Side-chain swaps in a nanobody against an MmcQ/YjbR family protein

The starting design is a nanobody modelled against a largely helical face of an MmcQ/YjbR family DNA-binding protein, which it meets with all three CDR loops and part of its framework. Every structure and outcome here comes from computation, not from experiment.

Target sequence: MNLFEIGCFESFTLSLPGVSLVDQWGARVAKVSGKVFTLLRLVSPDLNSIVFKCPEESFVVLTGIEGVKQAPYFAKRQWVCVSKEAGLSDSELDAYLRRSYQLVAKGLTKQVRQELGIRLE

Starting nanobody: QVQLVESGGALVQPGGSLRLSCAASGFTSRIYLMRWYRQAPGKEREWVATIFSDGGFTAYEDSVKGRFTISRDDARNTVYLQMNSLKPEDTAVYYCAKYSYDPALKKAFVSWGQGTQVTVSS

Here is the predicted structure of the unmutated complex.
Amino acid sequence: MNLFEIGCFESFTLSLPGVSLVDQWGARVAKVSGKVFTLLRLVSPDLNSIVFKCPEESFVVLTGIEGVKQAPYFAKRQWVCVSKEAGLSDSELDAYLRRSYQLVAKGLTKQVRQELGIRLE
Amino acid sequence: QVQLVESGGALVQPGGSLRLSCAASGFTSRIYLMRWYRQAPGKEREWVATIFSDGGFTAYEDSVKGRFTISRDDARNTVYLQMNSLKPEDTAVYYCAKYSYDPALKKAFVSWGQGTQVTVSS
Repeated sequence: MNLFEIGCFESFTLSLPGVSLVDQWGARVAKVSGKVFTLLRLVSPDLNSIVFKCPEESFVVLTGIEGVKQAPYFAKRQWVCVSKEAGLSDSELDAYLRRSYQLVAKGLTKQVRQELGIRLE
Repeated sequence: QVQLVESGGALVQPGGSLRLSCAASGFTSRIYLMRWYRQAPGKEREWVATIFSDGGFTAYEDSVKGRFTISRDDARNTVYLQMNSLKPEDTAVYYCAKYSYDPALKKAFVSWGQGTQVTVSS
């Protein structure tokens, strides 16, 4: 599944419990219980790039890779912007987006997660 | 310098199991990403599995999901690939690659092992 294509991005993100989509900031934004966990850029700069949250340890390795950088306007050392050309496999990107969802969902209360059917891994 | 040595490749029957090891020596960073790749004769090298140093974040190529498991042993600086339910199509030279960040150069770099041959009998 090519997650940089809008239809695939939508299908993937909507398969996760508690996710809604909205267009904001020139991007298709995926939120879990109102909190952003990923987006697909629809305009320049960074057209066709995907933003997601990662652990700070992963941030250092990921941002050292060509085509991966700190996501503009997001918390420093917690969010990366990955271009289509960065050489990530579809399965690696799938795993990173699921991790981002988990990290953001962990910040929700146990009650909210239970109401939305969210299971933490 | 990081040196990577793969081991554990062998000839096995279809349906069999095999455990590959990738031992790292020399300079090691606490933050890294390890990937397994494989290359069959006449084909391009393909990605198989990934593990991050942050404690169990993993990813797998679709054809190996549910059959292969990547894991790590920090005390031995070793990453493993447990391969179950092996098929003739899994026959390849398996390479490990370590993706590390050099803060002095502000660049990621990759180190490769020499590879280990896995043959699933036909």

Residues are numbered sequentially along each chain, not by an antibody scheme. The nanobody's Arg35, Trp47, Thr50, Ala59 and Tyr60 gather around the target's Ser91 and Glu92. In CDR2, Phe52 and Phe57 lie against target Tyr96, while Asp54 reaches target Ser58 and Arg99. Ile31 of CDR1 and Tyr99, Tyr101 and Ala108 of CDR3 cover the target from Glu57 to Ile65. Each mutant is built from, and compared with, the best design so far, called the working design.

The first mutant is Leu33→Ala + Ala108→Met. Leu33 in CDR1 grazes target Val61 and Tyr96, and Ala108 rests on target Gly64. The predicted verdict is strongly destabilizing for binding. No reliable bound arrangement emerges. Methionine may crowd the target, or alanine may leave a cavity, but the two effects cannot be separated.

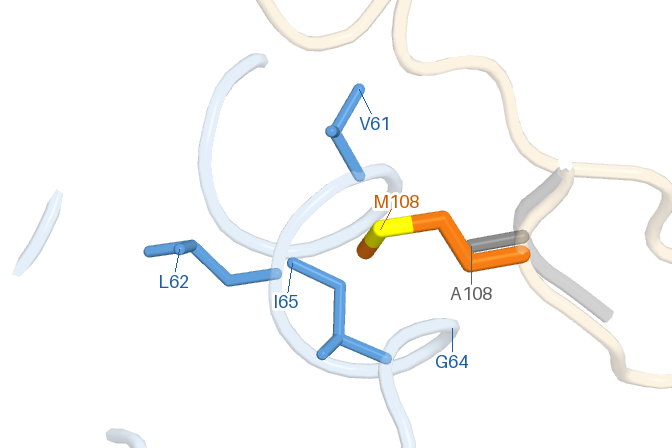
Ala108→Met, overlaid on the earlier pose, with the old side chain gray, the new one orange, and target Val61, Leu62, Gly64 and Ile65 blue. In every panel, a dashed line is a polar contact in that particular model; the text counts only contacts that most of the models share.

In Arg30→Gly + Tyr99→Asp, the CDR1 arginine has no lasting target partner, while the tyrosine leans on target Ile65. If these swaps are made, binding is likely to be far poorer. The nanobody cannot be placed with confidence. A charge beside isoleucine could be costly, as could a loop loosened by glycine.

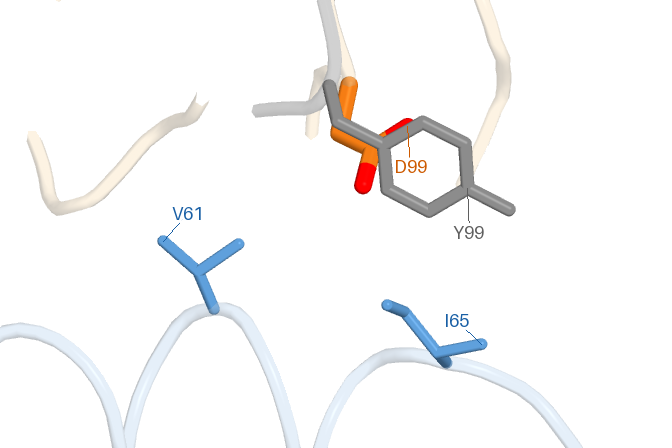
Tyr99→Asp, overlaid on the earlier pose, near target Val61 and Ile65.

Tyr99→Met changes only the residue that leans on target Ile65. In this mutant, the predicted association is far weaker than in the working design. Its placement is uncertain. Hydrophobic character alone seems insufficient here, perhaps because a flexible, unbranched chain holds the local shape poorly.

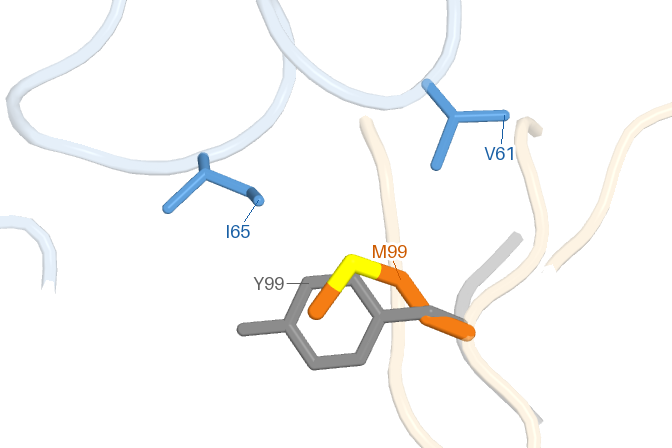
Tyr99→Met beside target Val61 and Ile65.

Arg30→Phe replaces the arginine that lacks a steady target contact. Predicted affinity decreases sharply. There is no dependable model of the complex, and the contacts do not explain the loss.

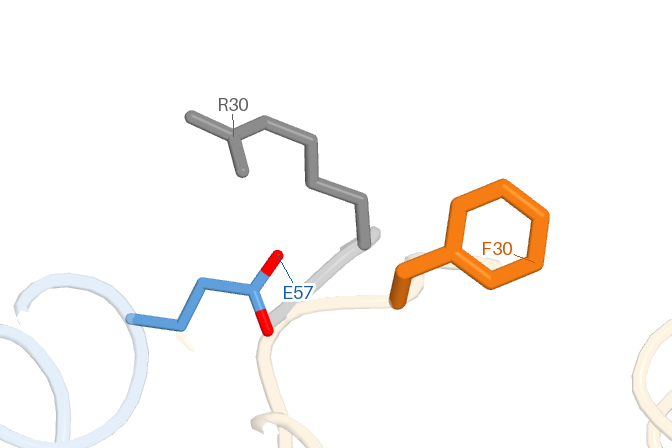
Arg30→Phe, overlaid on the earlier pose, near target Glu57.

Ala108→Val + Val110→Glu alters two CDR3 residues, the first touching target Gly64 and the second making no regular contact. The pair makes for a better predicted binder and becomes the working design. Val108 still meets Gly64, and Glu110 finds no partner. Elsewhere, Phe52 gains target Ser58 and Val61, while Asp54 comes near the like charge of target Glu57. Valine may fit more snugly over the glycine, though this mutant alone cannot assign credit.

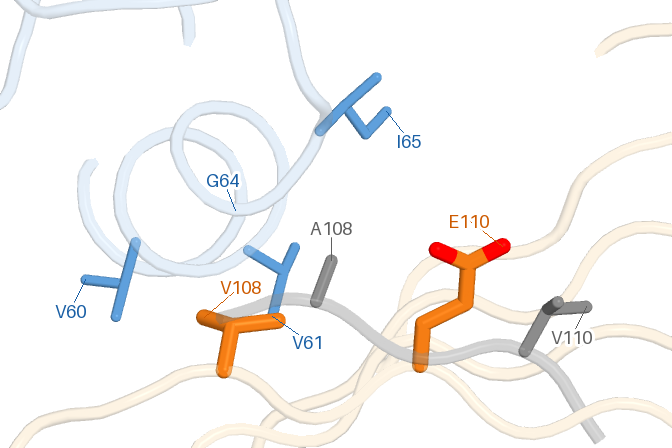
Ala108→Val + Val110→Glu with target Val60, Val61, Gly64 and Ile65.

Phe57→Met replaces a ring now lying against target Tyr96 and Arg99. The computed verdict is stabilizing for binding, and the swap is kept. Methionine holds both contacts and adds target Ala95. Phe52 trades target Ser58, Val61 and Leu62 for Glu92 and Ala95, and the nanobody's Ser53 hydrogen-bonds to the backbone of target Glu57. A pliable chain may let CDR2 settle more comfortably along the helix.

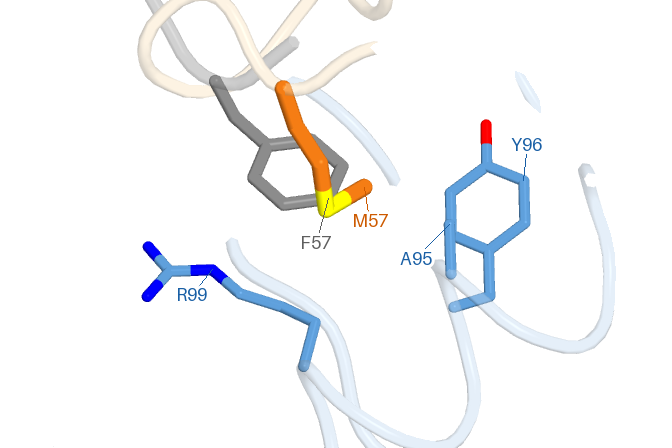
Phe57→Met with target Ala95, Tyr96 and Arg99.

Val108→Ala trims a side chain that now touches target Val61 and Gly64, leaving Glu110 in place. With this reversal, binding is expected to be much poorer. Alanine reaches only Gly64, and both the Ser53 hydrogen bond and the salt bridge from Asp54 to target Arg99 disappear. Valine itself therefore matters, probably because its extra bulk helps seat the nanobody.

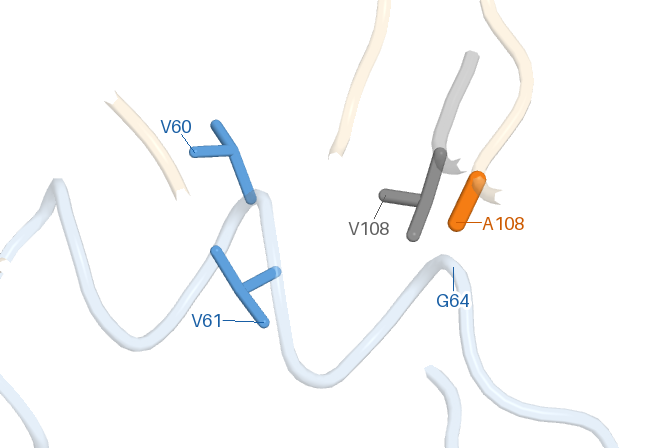
Val108→Ala with target Val60, Val61 and Gly64.

Phe52→Glu puts an acid in place of a ring that contacts target Glu92, Ala95 and Tyr96. The modelled hold on the target is stronger than in the working design, so Glu52 is carried forward. It still lies against Tyr96, but also hydrogen-bonds to target Ser58 and Tyr96 and forms a salt bridge with target Arg99. Trp47 gains a hydrogen bond to target Glu92. Meanwhile Asp54 gives up Arg99, Ser53 loses its hydrogen bond, and Leu33 leaves target Val61. The likely advantage is that one carboxylate satisfies several polar groups that a phenyl ring cannot.

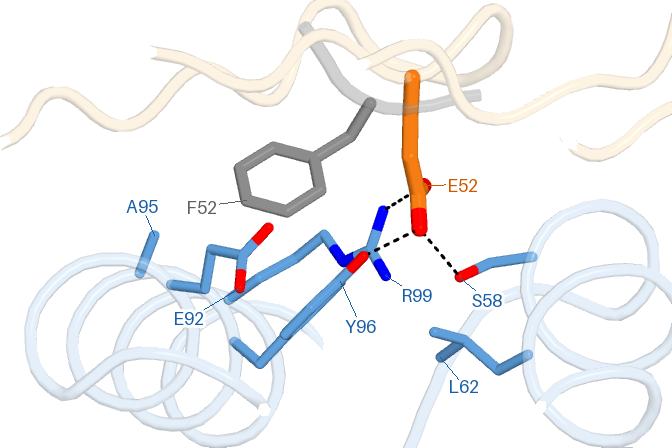
Phe52→Glu among target Ser58, Leu62, Glu92, Ala95, Tyr96 and Arg99.

Asp54→Lys reverses the charge of a residue that now only brushes target Pro55, Glu57 and Arg99. Predicted affinity is roughly maintained, and the swap is not adopted. Lysine lies against Glu57, while Arg30 loses a salt bridge it has come to make with that same residue. One contact may simply offset the other.

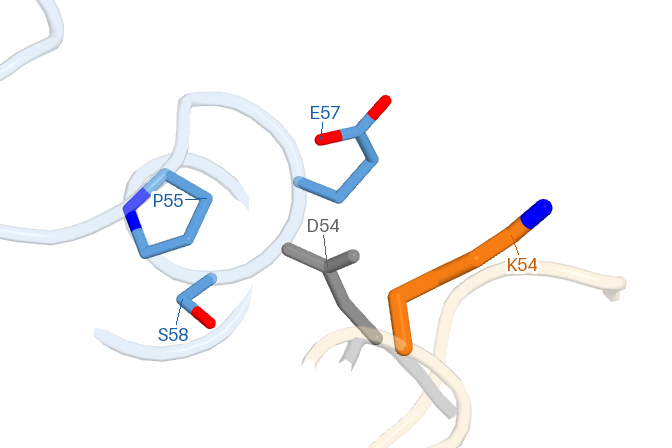
Asp54→Lys near target Pro55, Glu57 and Ser58.

Glu52→Trp replaces the acid linking target Ser58, Tyr96 and Arg99. It makes for a far worse predicted binder. Tryptophan touches target Glu92 and Tyr96 and hydrogen-bonds to the latter, but the salt bridge to Arg99 goes, as does that of Arg30. New contacts from Leu33, Asp54 and Met57 do not compensate, suggesting that charge matters more than bulk at position 52.

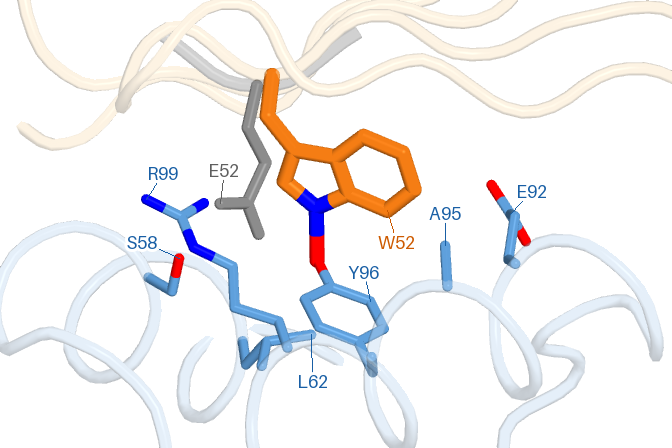
Glu52→Trp among target Ser58, Glu92, Tyr96 and Arg99.

Arg35→Lys changes the CDR1 residue that forms a salt bridge with target Glu92. The predicted verdict is about neutral, and Arg35 stays. Lysine preserves the bridge, and Leu33 picks up target Val61. Either positive side chain apparently serves.

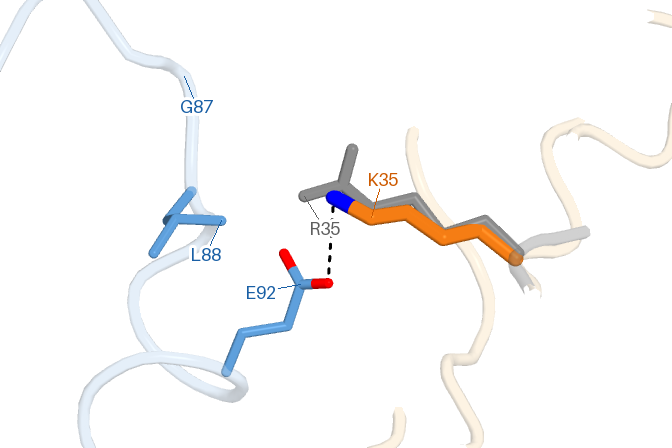
Arg35→Lys with target Gly87, Leu88 and Glu92.

In Arg30→Gln + Asp54→Leu, the arginine starts out paired with target Glu57, and the aspartate skims target Pro55, Glu57 and Arg99. If both swaps are made, binding is likely to be comparable, and neither is kept. Gln30 has no steady partner, while Leu54 rests against Glu57. The salt bridge looks dispensable, unless leucine is making up for it.

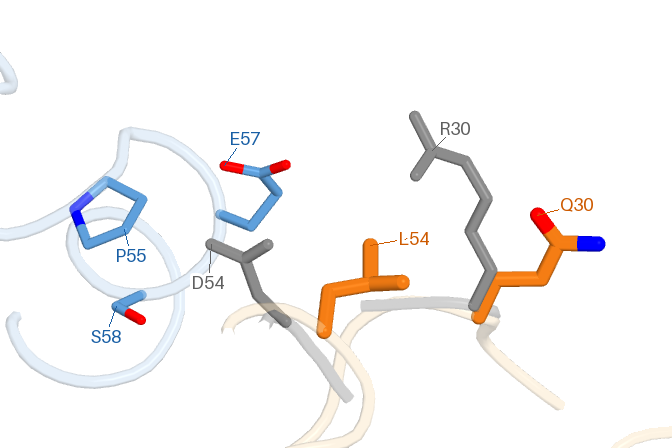
Arg30→Gln + Asp54→Leu near target Pro55, Glu57 and Ser58.

Glu52→Phe + Tyr99→Arg changes both the partner of target Ser58, Tyr96 and Arg99 and the ring on target Ile65. The computed association is much weaker than in the working design. Phe52 retains only packing against Tyr96. The nanobody's new Arg99 touches target Val61 and Ile65 and hydrogen-bonds to the Gly64 backbone. Val108 loses target Val61, while Asp54 and Met57 regain the target's Arg99. Losing the glutamate's polar links probably hurts, but the arginine's own effect is unresolved.

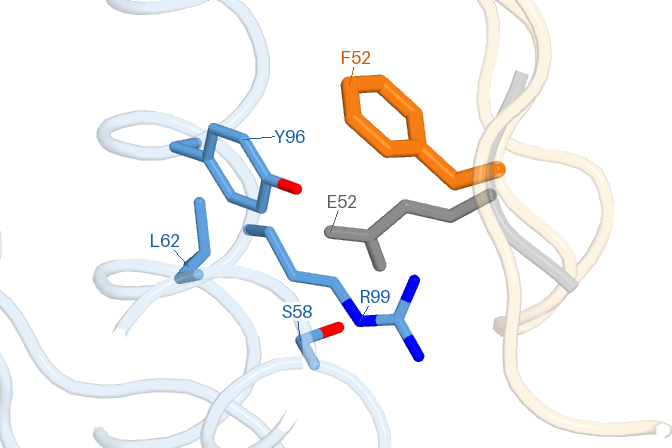
Glu52→Phe with target Ser58, Leu62, Tyr96 and Arg99.

Tyr99→Leu puts a branched chain where the ring meets target Ile65. Predicted affinity holds about level, and tyrosine remains. Leucine contacts target Val61 and Ile65, Leu33 also reaches Val61, and Arg30 loses its salt bridge. An aromatic ring thus seems unnecessary here. Leucine may fit better than methionine, although the two are tested in different working designs.

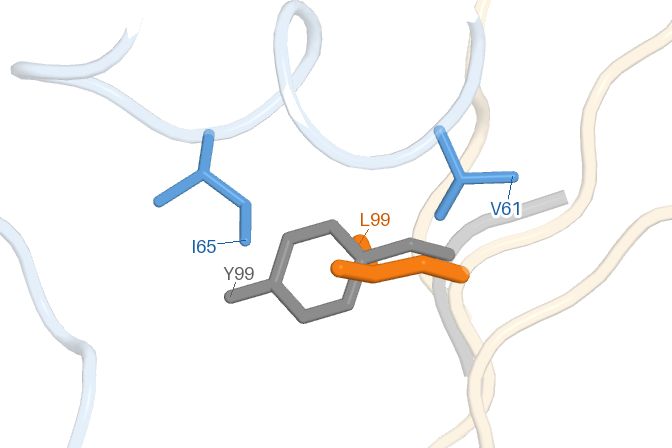
Tyr99→Leu beside target Val61 and Ile65.

Arg35→Tyr exchanges the positive partner of target Glu92 for a neutral ring. The swap is predicted to be severely destabilizing for binding. No trustworthy pose is found. Since lysine is tolerated, the lost charge is a plausible cause, though the ring may also fit badly.

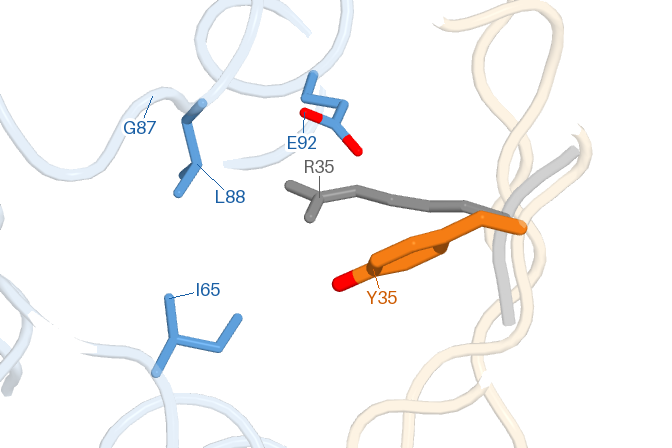
Arg35→Tyr, overlaid on the earlier pose, with target Ile65, Gly87, Leu88 and Glu92.

Tyr101→Val shortens the CDR3 residue lying on target Val60. With this swap, binding is likely to be poorer. Valine touches target Val60 and Val61, and Asp54 regains its bridge to target Arg99, but Val108 loses Val61. The broad ring may cover this patch better and help keep the loop in position.

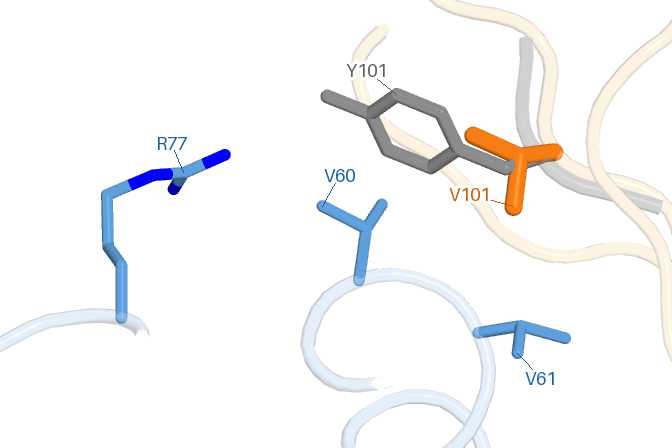
Tyr101→Val with target Val60, Val61 and Arg77.

Glu52→Tyr offers a phenol in place of the carboxylate that engages target Ser58, Tyr96 and Arg99. The predicted hold is far weaker than in the working design. Tyrosine keeps the packing and hydrogen bond with Tyr96 but misses the other two partners. Asp54 takes over Arg99, Leu33 meets target Val61, and Arg30 lets go of target Glu57. A hydroxyl appears to be no substitute for the well-placed acid.

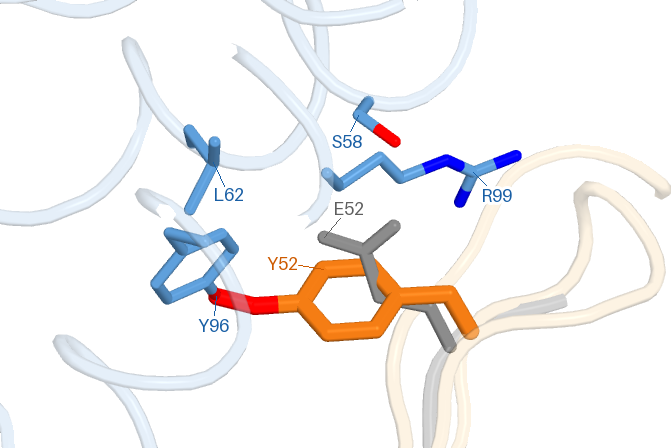
Glu52→Tyr with target Ser58, Leu62, Tyr96 and Arg99.

The best design overall carries Phe52→Glu + Phe57→Met + Ala108→Val + Val110→Glu. It is predicted to bind far better than the start, and its interface is modelled with confidence.

Final nanobody: QVQLVESGGALVQPGGSLRLSCAASGFTSRIYLMRWYRQAPGKEREWVATIESDGGMTAYEDSVKGRFTISRDDARNTVYLQMNSLKPEDTAVYYCAKYSYDPALKKVFESWGQGTQVTVSS

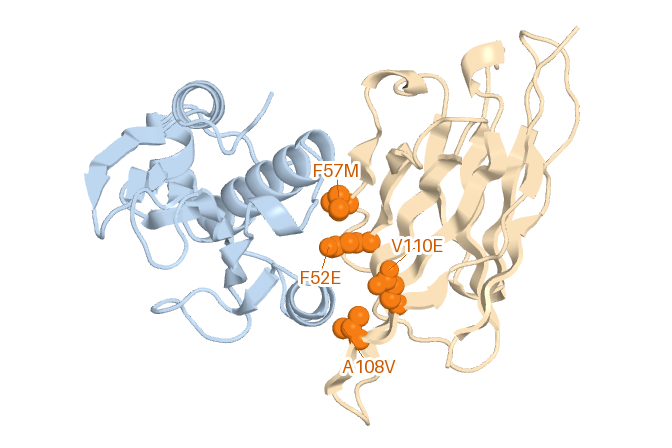
The whole final complex, with the target pale blue, the nanobody pale orange and the changed side chains as orange spheres.

Against this target, the predictions favor two charged anchors. One is arginine or lysine at nanobody position 35, facing target Glu92, with Trp47, Thr50, Ala59 and Tyr60 making untested supporting contacts nearby. The other is glutamate at 52, joining target Ser58, Tyr96 and Arg99. Beside it, methionine is preferred to phenylalanine at 57.

Over the target's nonpolar patch of Val60, Val61, Gly64 and Ile65, the predictions favor valine at nanobody position 108, tyrosine at 101, and tyrosine or leucine at 99. Position 54 is permissive once Glu52 is present, and Glu110 has no demonstrated role of its own. They argue against aromatic rings at 35 and 52, against smaller side chains at 101 and 108, and, at least in the starting design, against phenylalanine at 30 and methionine at 99.